A nanobody against a spirochete phosphoribosyltransferase domain

A glutamate on one of the target's helices offers a binder both a carboxylate that accepts hydrogen bonds and a short carbon stalk to rest against. It belongs to a phosphoribosyltransferase domain-containing protein from unclassified Spirochaetota, and the binder is a nanobody. All structures and outcomes here come from computation, not experiment.

Target sequence: MNNLNISYEMYVELCHELLGRVGSARNEYKAILCPLRGGFFLSYFMSVHLDLPISYIEISSYAGKEQRRFQIGIRPELVDGKFLLCDDIFDSGNTIRQIHSMYPHVQFDTICLVSKIKDAGVTYGFLAEKDQWVDFWWEVM

Starting nanobody: DVQLVESGGGLVQPGGSLRLSCAASESIVRSYAMAWYRQGPGEQRELVAVIFLRGGTFYADSVKGRFTISRDNAKNMVYLLMSNLRPEDTAVYYCNRQAAGPWGQGTQVTVSS

Predicted starting complex, target first:
Amino acid sequence: MNNLNISYEMYVELCHELLGRVGSARNEYKAILCPLRGGFFLSYFMSVHLDLPISYIEISSYAGKEQRRFQIGIRPELVDGKFLLCDDIFDSGNTIRQIHSMYPHVQFDTICLVSKIKDAGVTYGFLAEKDQWVDFWWEVM
Amino acid sequence: DVQLVESGGGLVQPGGSLRLSCAASESIVRSYAMAWYRQGPGEQRELVAVIFLRGGTFYADSVKGRFTISRDNAKNMVYLLMSNLRPEDTAVYYCNRQAAGPWGQGTQVTVSS
């Protein structure tokens, strides 16, 4: 499997597809939840187009020989309600599950630009192959 | 009730051209990005081309410059124009909304001299 390069033009198309999928639910959301850094570009697009504020969470995982680990930096105080969770890539879903466990009283609709899992319970713009490396335009500028 | 009917496949010589057609329901064609996939003998299904609702396109590197995806929303049709065909383009071709099942029967394209 080779690299999948998501150009700026493809990114814009994916953002509009996702906007069309969730735009009718705009009034259900209190805000966007943006996992940094990967969620930034989709979150910004959706914030502008849906007129929603962004709450940021710094959460990262380490890929090693052993179990995935999470490092939590800045985390927002989310009380209740429904948020639109925006990320760049959905791979295993472990980061999403970690976020859900941190905010058990909050509801999330989750969207991502690219998924590597077909039946993920998230809305995605593009399905990549499991072995594909995904490079976004902002990562290779 | 998903209705996806691929057609237009056949036997063609290397360097030849074919136009594949996909008839789909109005709800699918007008609401989703549409794509063509192919599956060669003993291979996994691979993405060939995508056409987005706003008209942008994406092509796999192996077909870029040779294949053209288009859609006709008035007829609920998606097309794949294949030019300069090569033996490695031999496959069953499927259309669908991007990355979703279920799949139609597909249409066989065979490129052989």

Numbering runs sequentially along each chain and follows no antibody scheme. That glutamate is target E17, on a helical face with E9, M10, E13, L14, H16 and R21. The nanobody's CDR2 loop covers much of this face, while CDR3 and framework L47 meet a target loop running from Y124 to L127. Every substitution is in the nanobody, and each round is compared with the working design, the best so far.

Round 1 makes Y32F in CDR1 and R54K in CDR2, and the variant is predicted to bind far less tightly. Y32 had rested against target R21, and R54 against target H16. No reliable pose emerges, so the loss cannot be traced to either the missing hydroxyl or the missing guanidinium group.

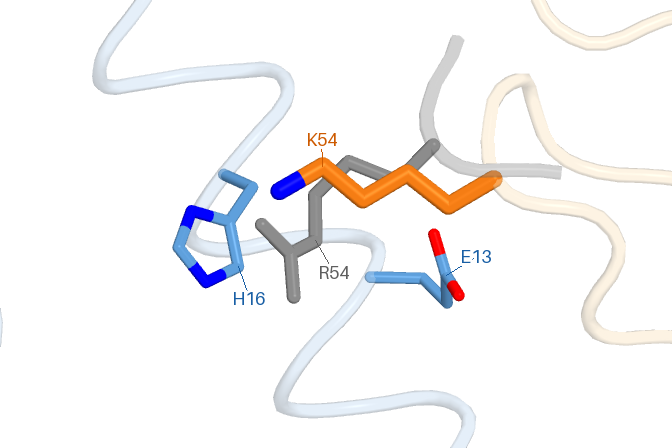
R54K near target E13 and H16, with the old side chain gray, the new one orange and target residues blue. Only one of the repeated predictions is pictured each time, with dashes for its possible hydrogen bonds; some don't hold up in repeat predictions, and the text doesn't count them.

Following A33D in round 2, predicted binding falls sharply, again without a trustworthy pose. This CDR1 alanine only grazes target E17, so an aspartate plausibly puts one negative charge too near another.

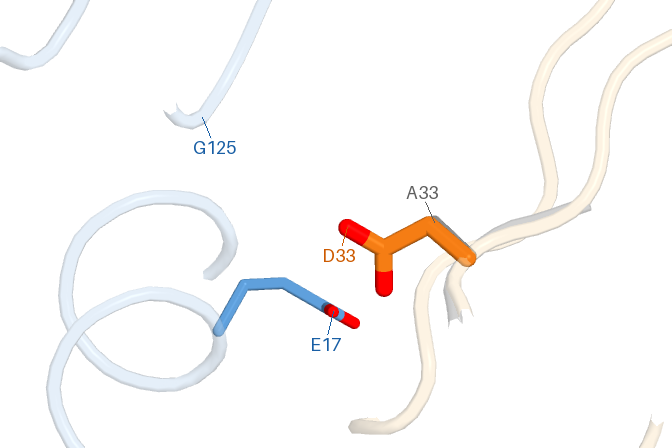
A33D laid onto the earlier pose, with target E17 and G125.

In round 3, L53N and F58V in CDR2 confer essentially no change in predicted binding. N53 keeps leucine's backbone hydrogen bond and packing with target E17 and adds a side-chain bond, while V58 still meets target M10. Elsewhere, nanobody R54 forms a salt bridge with target E13, and nanobody Q44 bonds to target N2. The smaller side chain at 58 may offset these gains. The starting design stays.

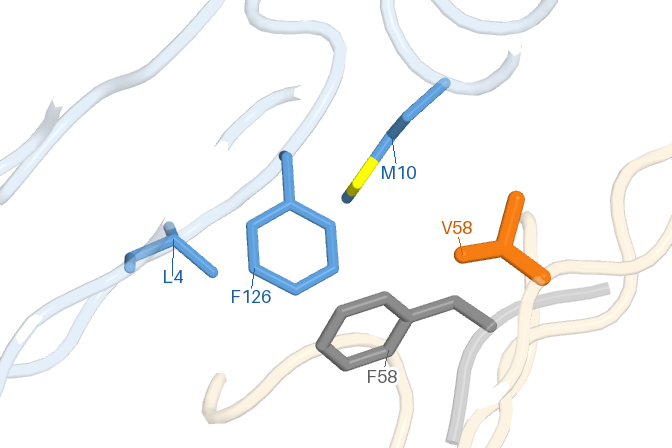
F58V with target L4, M10 and F126.

Round 4 brings A99P and A100E into CDR3, and the complex is predicted to be much tighter. A99 had leaned on target L127, whereas P99 lies against target Y124 and F126. A100 scarcely reached target K118, but E100 packs against target Y124 and hydrogen-bonds to it. R54 gains a salt bridge to target E13, although Y32 leaves target R21 and Q98 loses its bond to the backbone of target L127. Proline may both stiffen the loop and suit the aromatic rings, but this round cannot divide the credit. Both substitutions enter the working design.

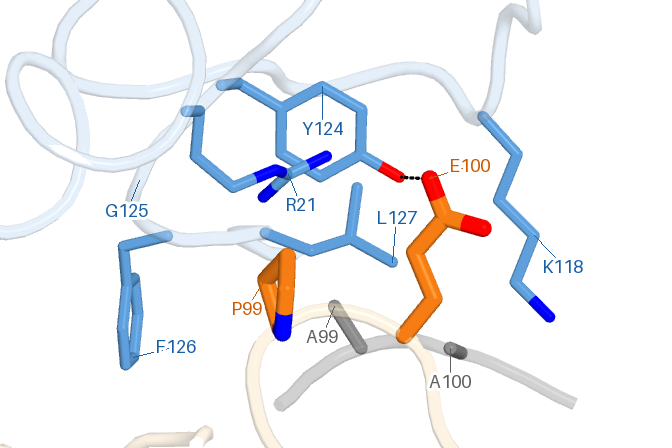
A99P and A100E with target R21, K118, Y124, G125, F126 and L127.

With G56K and T57A in CDR2 in round 5, predicted binding is enhanced. Lysine lies along target E13, which glycine now hardly touched, and R54 also packs against that glutamate. Position 57 makes no lasting contact either way. Positive charge beside an acidic surface is the likelier explanation, though it is not tested alone. Both are carried forward.

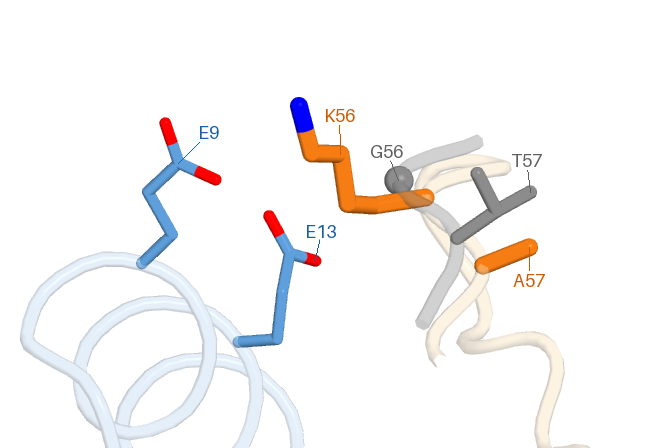
G56K and T57A with target E9 and E13.

In round 6, L53F confers diminished predicted binding. The backbone bond to target E17 survives, but leucine's packing is gone. Nanobody S31 and Y32 gain contacts with target G20 and R21, while L47 loses target F126, and R54 and F58 lose their packing on target E13. The bulky ring seems to tip the nanobody out of its seat.

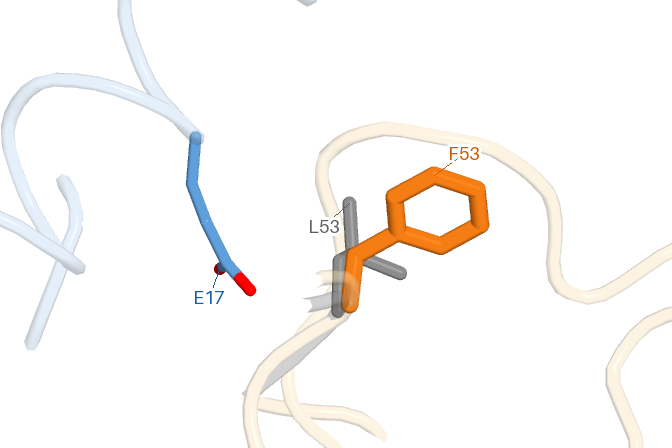
L53F beside target E17.

Round 7 combines F58S and P99M, and the variant is expected to bind far less tightly. F58 had covered target E9, M10 and E13, and P99 had met target Y124 and F126. Both rings go at once and no dependable pose remains, so their shares are unknown.

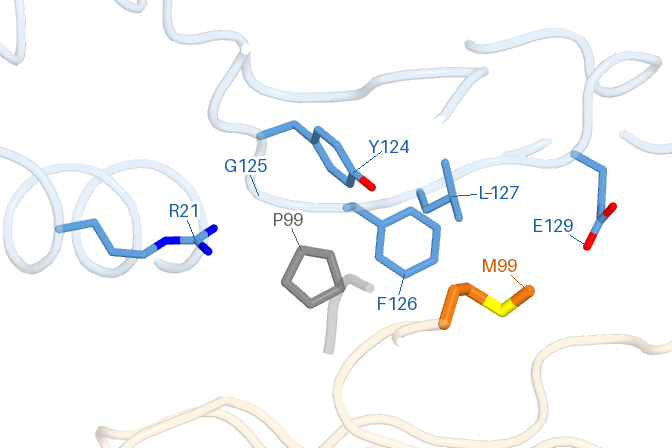
P99M laid onto the earlier pose, with target R21, Y124, G125, F126, L127 and E129.

After R54N and Q98E in round 8, modelled binding is greatly reduced. Arginine had packed against target E13 and H16, forming a salt bridge with the first and a hydrogen bond with the second. Asparagine manages only a hydrogen bond to E13. L53 also loses target E17, and neither a new salt bridge from K56 to target E13 nor closer packing of E98 on target F126 compensates. Losing arginine's reach and charge is a plausible cause, though the added acid may contribute.

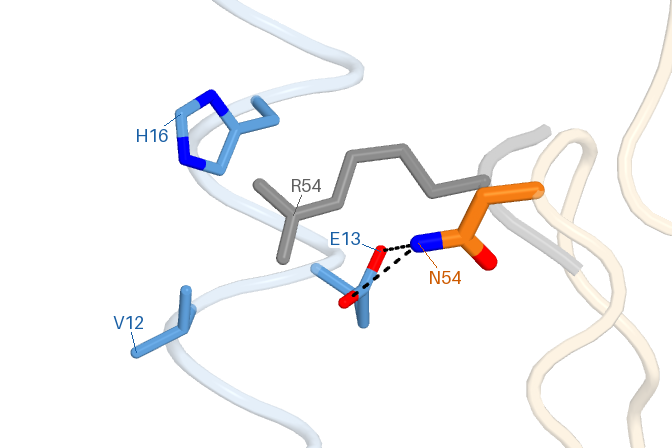
R54N with target V12, E13 and H16.

In round 9, F52P confers much poorer predicted binding. This CDR2 phenylalanine spans target M10, E13, L14 and E17, in the middle of the helical face. Without a reliable new pose, we can only infer that proline leaves this patch uncovered or distorts the loop.

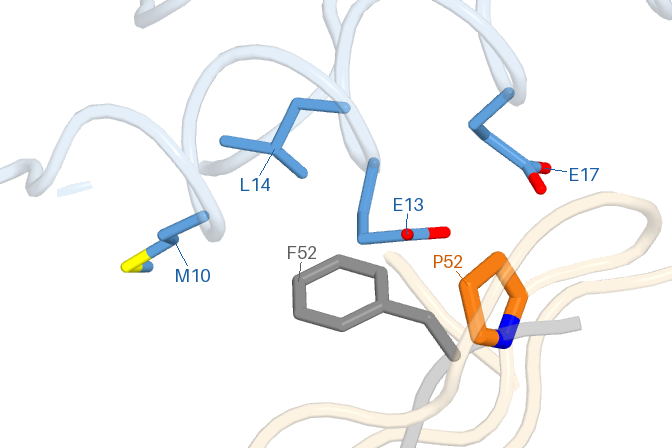
F52P with target M10, E13, L14 and E17.

Round 10 makes L53T, and the complex is predicted to be tighter. Threonine keeps the backbone bond and packing with target E17 and adds a hydrogen bond from its side chain, as asparagine did. Here the substitution stands alone, suggesting that a compact donor suits the carboxylate better than a purely hydrophobic group. T53 joins the working design.

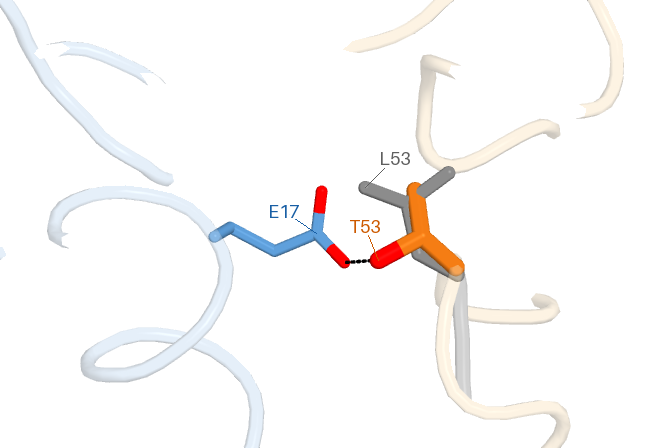
L53T beside target E17.

Following F52H and P99L in round 11, predicted binding drops steeply and no credible pose is found. Histidine offers a smaller, more polar ring to the patch around target M10 and L14. Leucine replaces the proline that now lies along target Y124, G125 and F126. Either could be responsible.

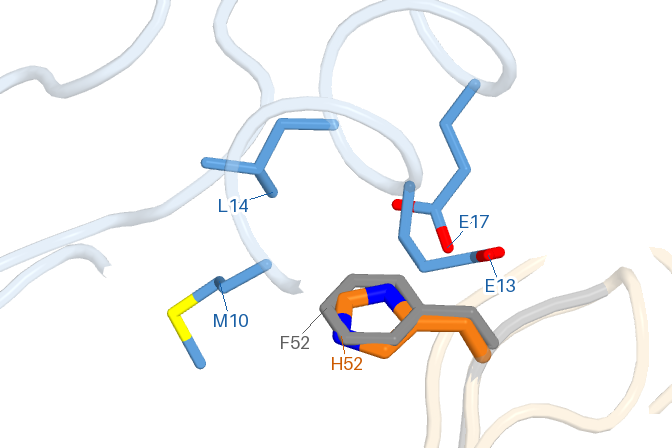
F52H with target M10, E13, L14 and E17.

In round 12, R54D confers greatly diminished predicted binding. The salt bridge to target E13 becomes a meeting of like charges, and the contacts with target H16 vanish. The nanobody shifts, pulling T53 off target E17, while its framework residues E46, D61 and S62 pick up hydrogen bonds to target N2 or N5. Repulsion probably drives the move.

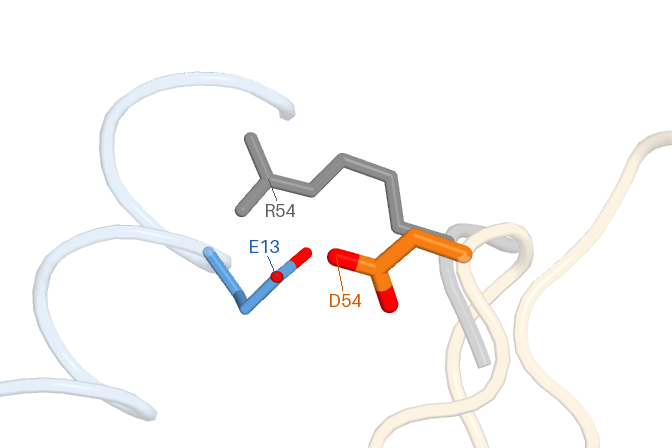
R54D near target E13, with the old binder laid onto the new pose.

Round 13 pairs T53V with F58Y, and the variant is predicted to bind much less tightly. Valine has threonine's shape without its hydroxyl, and loses just the side-chain bond to target E17. Tyrosine adds a hydroxyl and no longer sits steadily on target E9, M10 and E13. Both losses probably matter.

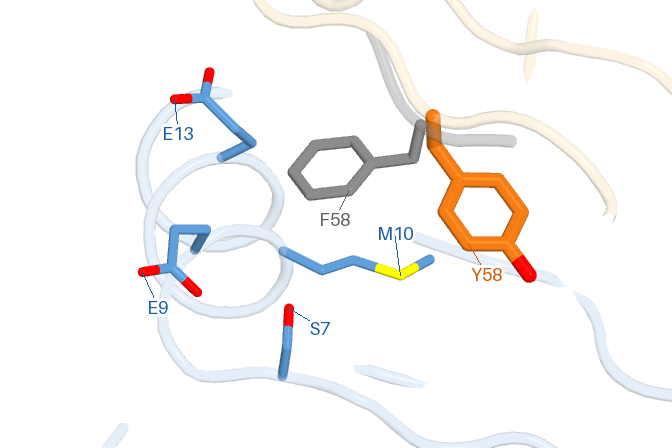
F58Y with target S7, E9, M10 and E13.

With T53L and P99A in round 14, computed binding is greatly reduced. Leucine gives up the side-chain bond to target E17, and alanine abandons target Y124, G125 and F126, only brushing L127. A new backbone bond between nanobody A33 and target E17, and packing of Q98 on target F126, do not make up the difference.

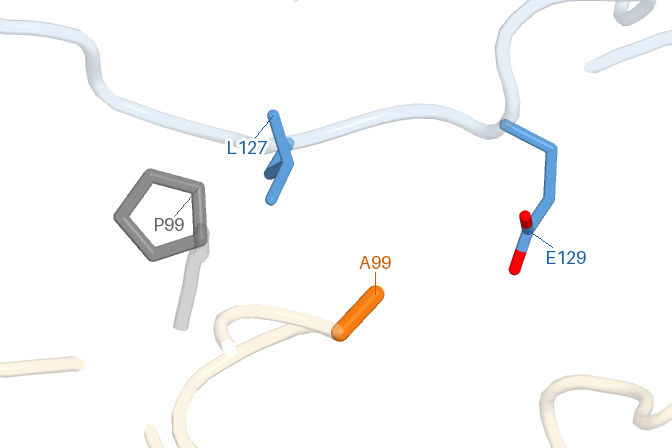
P99A with target L127 and E129, the old binder laid onto the new pose.

In round 15, P99A alone confers diminished predicted binding. Alanine again leaves the same stretch of target loop, even as Q98 packs on target F126 and bonds to the backbone of target G125. This isolates a contribution from proline, and the milder loss than in round 14 supports one from T53 too.

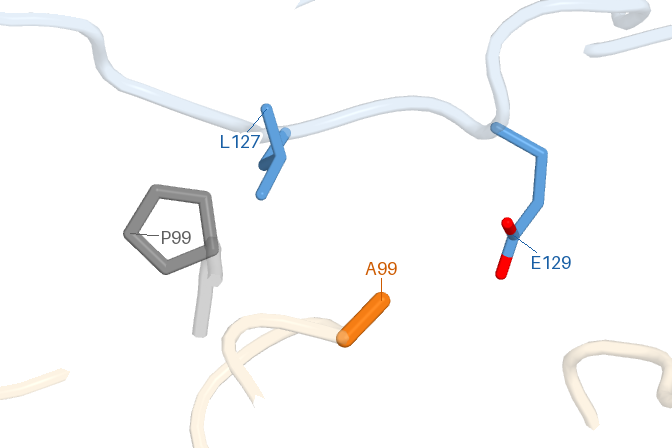
P99A on its own, with target L127 and E129, the old binder laid onto the new pose.

Round 16 makes Y32W and F58L, and the variant is predicted to bind about as tightly as the working design. Tryptophan reaches target R21, where tyrosine only skimmed target E17. Leucine keeps target E9 and M10 but not E13. F52 loses target M10 and L14, and R54 its packing on target E13. Gains and losses may cancel, and neither substitution is kept.

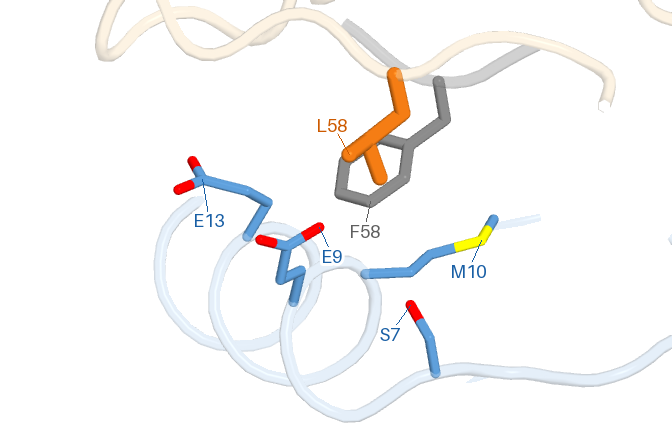
F58L with target S7, E9, M10 and E13.

Following Y32L in round 17, predicted binding is reduced. Both side chains hardly touch target E17, and Q98 even gains packing on target F126, so the contacts do not explain the loss.

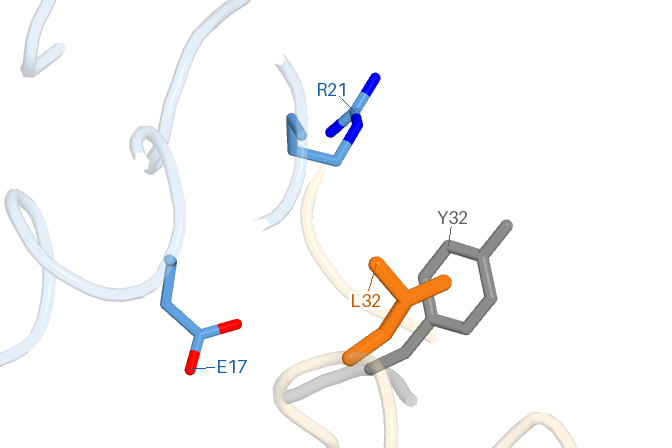
Y32L with target E17 and R21.

The best design overall comes from round 10. It carries L53T, G56K, T57A, A99P and A100E, has a confidently modelled interface, and is predicted to bind far more tightly than the start.

Final nanobody: DVQLVESGGGLVQPGGSLRLSCAASESIVRSYAMAWYRQGPGEQRELVAVIFTRGKAFYADSVKGRFTISRDNAKNMVYLLMSNLRPEDTAVYYCNRQPEGPWGQGTQVTVSS

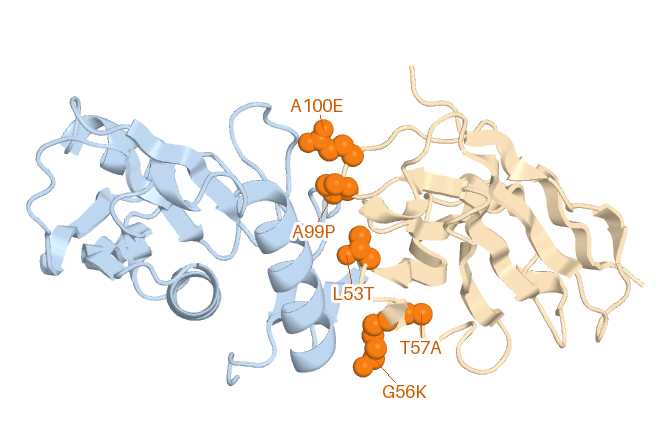
The final complex, with the target pale blue, the nanobody pale orange and the changed side chains as orange spheres.

On the target's helix, the predictions favor hydrophobic cover flanked by partners for the glutamates. Nanobody F52 spans target M10 through E17, and F58 covers the M10 end, where valine or leucine is tolerated alongside other changes. Target E17 is best served by a compact hydrogen-bond donor, T53, and target E13 by the long, positive R54, with K56 beside it. On the target's loop, the predictions favor a rigid P99 along Y124 to F126, accompanied by E100 bonding to target Y124 and L47 resting on target F126. They disfavor acids at nanobody positions 33 and 54, a bulky ring at 53, proline at 52, alanine at 99 and leucine at 32.